Scientist: The site is a stretch of helices where charged, polar and oily side chains lie close together, so a binder must cover the oily ones without leaving a buried charge unpartnered. The target is an HPt (histidine-containing phosphotransfer) domain-containing protein from Bacillota.

Target sequence: MGLIENVFFLDTEAGLAYCGDDEELYGEILEEYVEANHLEKLEKLFVEKNWPDYQINIHAVKSSSKTIGAFELYEHAMALERACKDSDTEYILLNHADVMEEYRHMVSNIKEALSED

Starting nanobody: QVQLVESGGGLVQAGGSLRLSCAASGRTLLIDATGWFRQAPGKEREFVAVVYRFDGDTDYAHSVKGRFTISRDNAKNTVYLQMNSLKPEDTAVYYCAVLDIFDGSYEFDYWGQGTQVTVSS

Co-folded model of the target and the binder:
């Protein structure tokens, strides 16, 4: 089983296209996605109500998720980023937990897929 | 790792134009944003313009809005800064810098060496 087949939950055609159809680079980007995991920092920033730094970190989740083909997470991270820019703290408070759970699962699933290859 | 090389600087008279180039090499597909910054003698480095990879959104410092245009040529891995209606106050070393798609800080990760722009009155 190749790495691409192991990450069936991603839009790998889109992810490969963003990587110039370079499968080795796509795999390296997936490894960095897991390593750069922003989850713990986002949880801390949420508790602190540090929305400027939260915005920066959720932007990284948005951009990296689109790059690998995780489009649902990309859209949800984008909505949180937008809420930061608009000072819509109610939206952040209501949606943070669900998006973090989605992100946790994404990182975990990719990590598992990388170890099987 | 991304390496950046600026070019296109020089001496120009006020009211003139220059086009700066920022050529990227290395792991360029990791770039989320490319920005231009400048530093005049005795001053702090200041933001000039930025372009984002995925949606092509741009932003500009107030002092250059309407005169400068940032653009990206994906095929050449090159970002340009078209500078029109130049003023002596635009005299500075211009740097390009990139933000990595994984970076959760607001410091740009990789910087070029800089290219000198001098605008004579």

Colleague: Every structure and outcome here is computed, not measured. Numbering runs sequentially along each chain, with no antibody scheme, and all substitutions are in the nanobody.

Scientist: Judge the variant with F to Q at position 102, in CDR3: does binding drop?

Colleague: Yes, it is predicted to drop. F102 lies against the target's I29, E32, Y33, A36 and S64, and its backbone hydrogen-bonds to H38. The variant cannot be placed reliably, but a polar amide is probably a poor replacement for a ring on this partly oily patch.

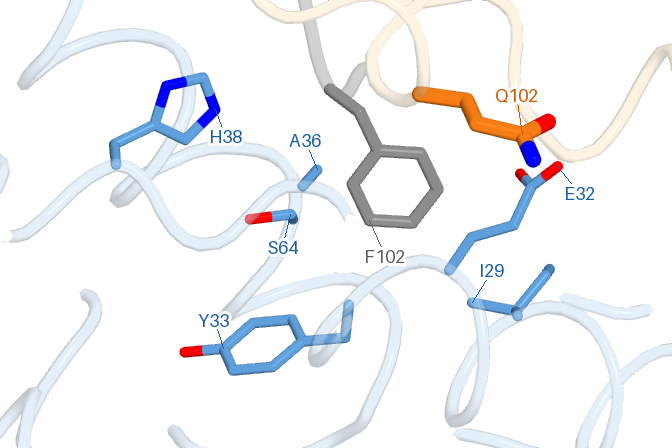
F to Q at position 102, overlaid on the earlier pose near the target's I29, Y33 and A36, with the old side chain gray, the new one orange and target residues blue. In every panel, a dashed line is a polar contact in that particular model; the discussion ignores those that don't recur across predictions.

Scientist: Is I to N at position 101, with Y to V at position 106, an upgrade?

Colleague: No, a predicted downgrade. In the starting design, these CDR3 residues rest on the target's T67 and I56 respectively. Lost nonpolar packing could be responsible, but the new pose is uncertain and neither substitution can be singled out.

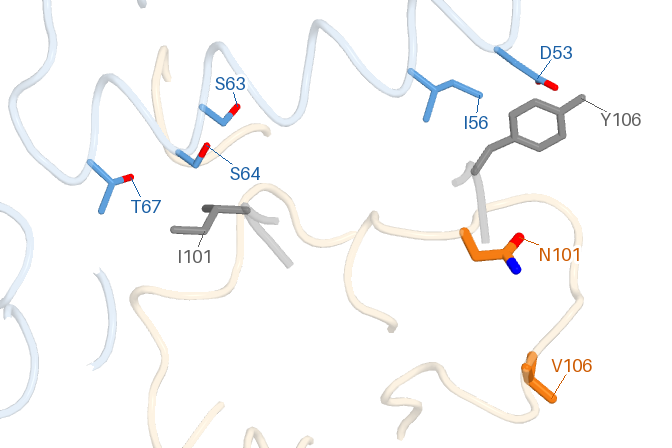
I to N at position 101 and Y to V at position 106, overlaid on the earlier pose near the target's T67 and I56.

Scientist: What's the likely effect of L to K at position 99?

Colleague: Likely a large gain in binding, and this becomes the running best. L99, in CDR3, has no consistent target contact, and K99 only grazes the target's I56. The nanobody's I101 gains packing on the target's S64, so the lysine may help by repositioning the loop. Its own contact hardly explains the gain.

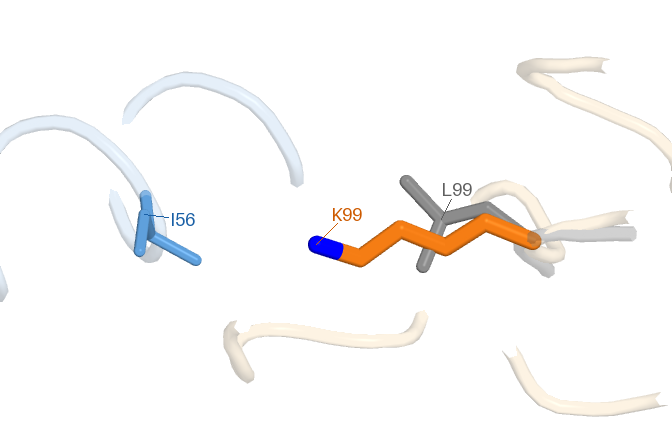
L to K at position 99, with the target's I56.

Scientist: Is it true that F to P at position 54 would leave binding unaffected?

Colleague: No, predicted binding falls sharply. In the running best, this CDR2 ring covers the target's Y18, K66 and T67. Proline instead touches S63 and makes a backbone hydrogen bond to K66, while the nanobody's R53 settles against the target's Y18. Those contacts apparently cannot replace a broad aromatic face.

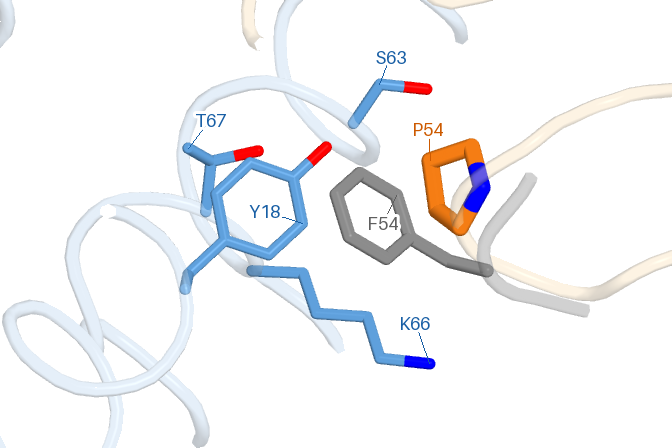
F to P at position 54, with the target's Y18, S63, K66 and T67.

Scientist: Does D to E at position 32 compromise recognition of the target?

Colleague: Yes, predicted recognition is badly compromised. Both versions of this CDR1 residue hydrogen-bond to the target's H59 and S63, and glutamate also presses against them. With the charge and partners unchanged, I infer that the extra methylene crowds a spot that fits aspartate.

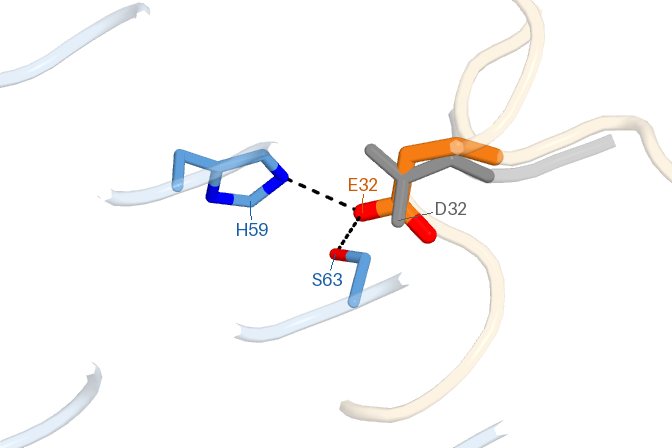
D to E at position 32, with the target's H59 and S63.

Scientist: Claim: the variant with L to H at position 30 binds better than the running best. Agree or disagree?

Colleague: Disagree; it is expected to bind worse. L30, in CDR1, sits against the target's I29. Histidine keeps that contact and adds packing and a hydrogen bond with the target's E32, but the nanobody's I101 loses S64. A new hydrogen bond may not repay the cost of taking polar groups out of water.

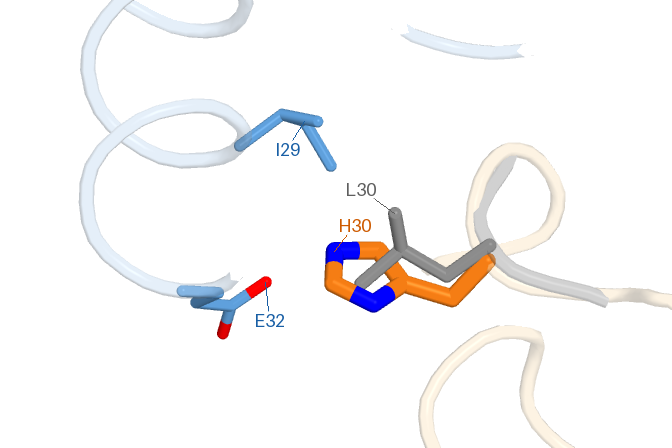
L to H at position 30, with the target's I29 and E32.

Scientist: Judge F to A at position 102, together with G to V at position 104: does binding drop?

Colleague: Yes, steeply, in the prediction, and no dependable pose emerges. Alanine removes the ring that spans the target's I29, Y33 and A36. Valine adds a branched side chain where the glycine backbone hydrogen-bonds to the target's N57. Either could contribute.

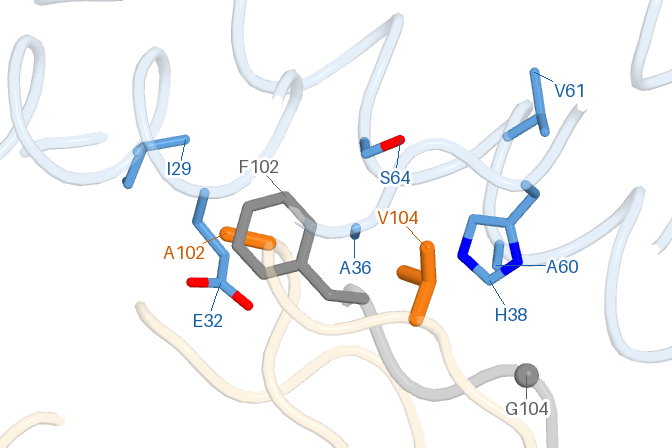
F to A at position 102 and G to V at position 104, with the target's I29, A36, H38 and A60.

Scientist: Is Y to S at position 52, with F to L at position 54, an upgrade?

Colleague: No, a large predicted downgrade. Y52 leans on the target's H59, a contact serine does not maintain. Leucine keeps Y18 and touches S63, but gives up K66 and T67. CDR2 seems to need its aromatic surface, though this step cannot divide the loss between the rings.

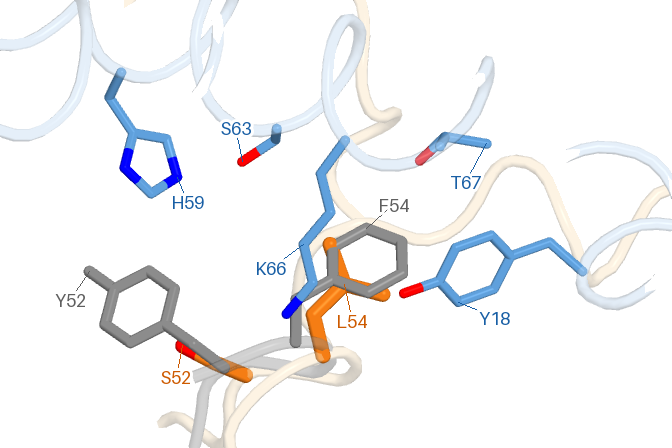
Y to S at position 52 and F to L at position 54, with the target's Y18, H59, S63, K66 and T67.

Scientist: What's the likely effect of D to H at position 103?

Colleague: Likely a loss in binding. This CDR3 aspartate only brushes the target's A60, and histidine brushes I56 as well. The nanobody's Y106 loses a hydrogen bond to the target's D53, hinting at a shifted loop, but the contacts leave the cause unclear.

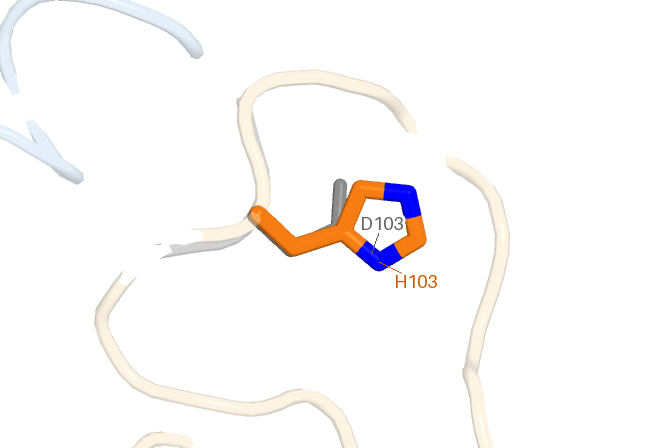
D to H at position 103, with no target residue near enough to draw.

Scientist: Is it true that I to V at position 101, with Y to P at position 106, would leave binding unaffected?

Colleague: No, predicted binding rises, and both substitutions join K99 in the running best. Valine keeps isoleucine's contacts with the target's S63 and S64 but drops T67. Proline gives up tyrosine's hydrogen bond and packing with the target's D53, and only skims I56. Lost contacts don't explain a gain; perhaps proline stiffens CDR3, or valine fits more easily. The pair does show that the earlier residues are replaceable.

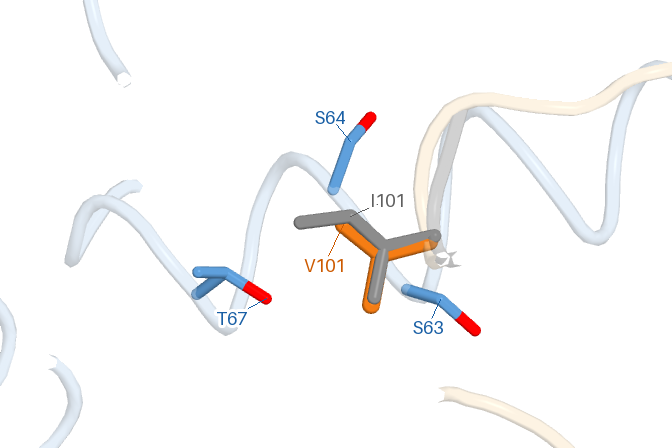
I to V at position 101, with the target's S63, S64 and T67.

Scientist: Does L to V at position 29 compromise recognition?

Colleague: No, predicted recognition improves, so V29 enters the running best. In CDR1, leucine touches the target's C19, whereas valine nestles among the target's Y18, L25 and I29. The nanobody's F54, F102 and P106 gain packing, while its L30 loses the target's I29 and its D55 loses a hydrogen bond to Y74. An unfavorable approach between the nanobody's D100 and the target's E32 also disappears. The shorter side chain may let the whole binder seat better.

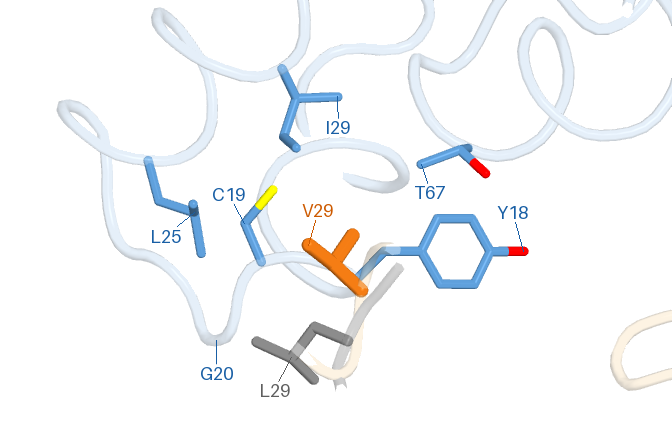
L to V at position 29, with the target's Y18, C19, L25 and I29.

Scientist: Claim: S to T at position 105 makes a better binder than the running best. Agree or disagree?

Colleague: Disagree; it's predicted to be about equal, so serine stays. Either CDR3 residue makes only glancing contact with the target's I56, and the added methyl seems to have little to do.

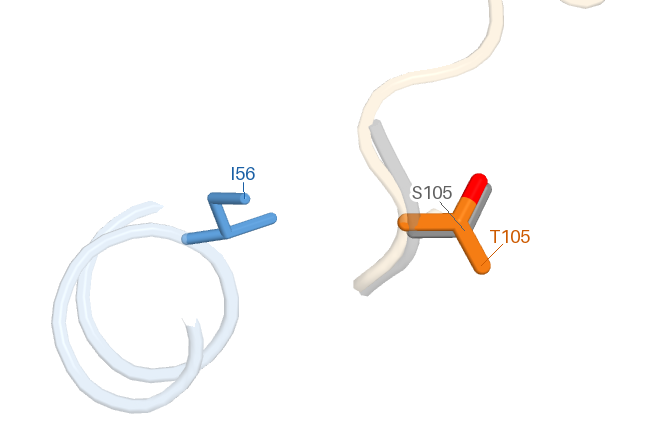
S to T at position 105, with the target's I56.

Scientist: Judge the variant with G to Y at position 104: does binding drop?

Colleague: Yes, it is expected to drop. Tyrosine lies against the target's H38 and N57, but glycine's backbone hydrogen bond to N57 goes, as does the one from the nanobody's F102 to H38. The nanobody's D55 also nears the target's like-charged E81. The bulky ring probably pushes the loop off its backbone contacts.

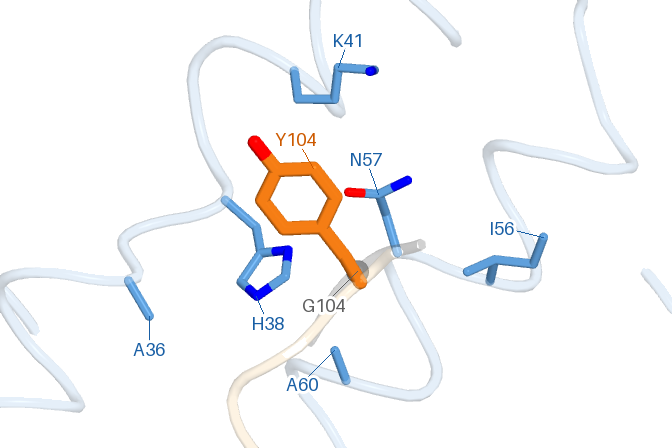
G to Y at position 104, with the target's H38, K41 and N57.

Scientist: Is V to F at position 29, with R to S at position 53, an upgrade?

Colleague: No, a predicted downgrade. Phenylalanine keeps valine's partners and adds the target's C19, while serine loses arginine's faint touch on Y18 in CDR2. The nanobody's L30 regains the target's I29, but F102 loses it, and salt bridges break from the nanobody's R27 and D55 to the target's E32 and K62 respectively. The ring may wedge the binder out of place, though the serine could be responsible too.

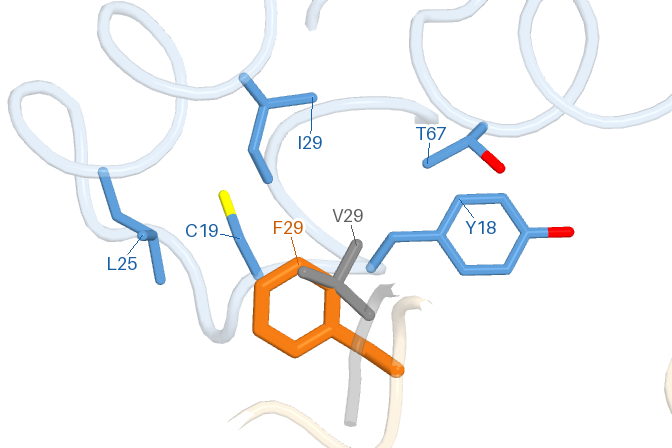
V to F at position 29, with the target's Y18, C19, L25 and I29.

Scientist: What's the likely effect of G to S at position 104?

Colleague: Likely no real change in binding, and glycine stays. Serine still hydrogen-bonds to the target's N57 and packs there and on H38, while the nanobody's V101 and P106 lose packing on S64 and I56. The position seems to tolerate a small side chain that preserves a bond to N57.

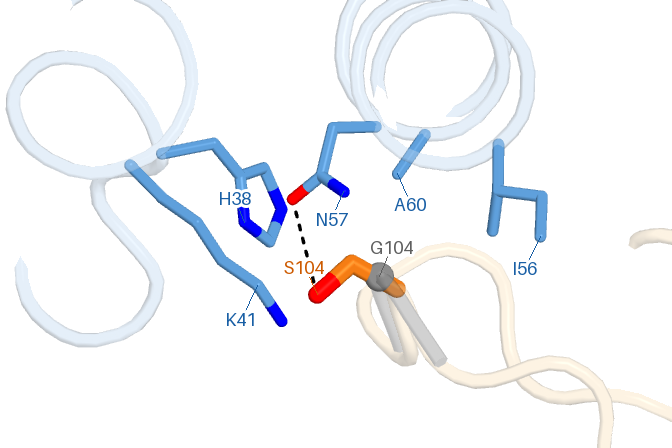
G to S at position 104, with the target's H38 and N57.

Scientist: Is it true that R to I at position 27 would leave binding unaffected?

Colleague: Yes, essentially unaffected in the prediction, so arginine stays. This CDR1 residue trades salt bridges with the target's E28 and E32 for packing on L25. The nanobody's V29 loses L25, and V101 loses S64. The salt bridges may be worth little in competition with water, or the new packing may offset them.

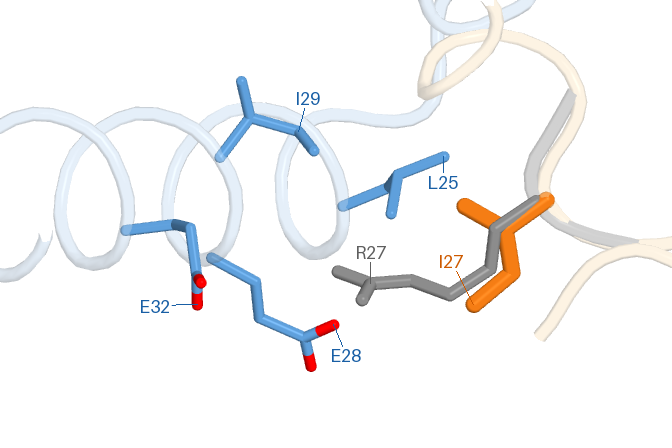
R to I at position 27, with the target's L25, E28, I29 and E32.

Scientist: Which design is best overall?

Colleague: The one carrying L to V at position 29, L to K at position 99, I to V at position 101 and Y to P at position 106. It is predicted to bind far better than the start, with a confidently modelled interface.

Final nanobody: QVQLVESGGGLVQAGGSLRLSCAASGRTVLIDATGWFRQAPGKEREFVAVVYRFDGDTDYAHSVKGRFTISRDNAKNTVYLQMNSLKPEDTAVYYCAVKDVFDGSPEFDYWGQGTQVTVSS

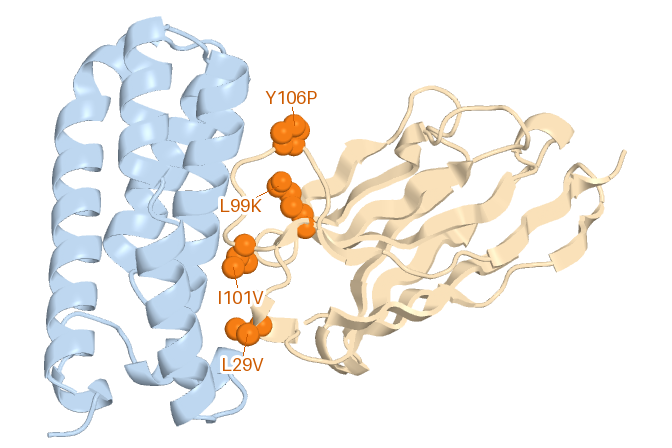
The whole final complex, with the target pale blue, the binder pale orange and side chains that differ from the start as orange spheres.

Scientist: So what does this target want from a binder?

Colleague: The predictions favor aromatic rings on its helices: F102 over the target's I29, Y33 and A36, F54 against Y18 and K66, and probably Y52 on H59. They favor a short acid at binder position 32 for the target's H59 and S63, a compact hydrophobe at 29, leucine over histidine at 30, and glycine or serine at 104 to keep a hydrogen bond to the target's N57.

In CDR3 they also favor K99, D103 and the pairing of V101 with P106, perhaps for loop shape. The nanobody's D55 and D57 form salt bridges with the target's K62 and K85, though their worth is untested, while positions 27 and 105 allow some latitude. The predictions argue against removing the rings, lengthening the acid at 32 or adding bulk at 104, even when the substitution brings new contacts.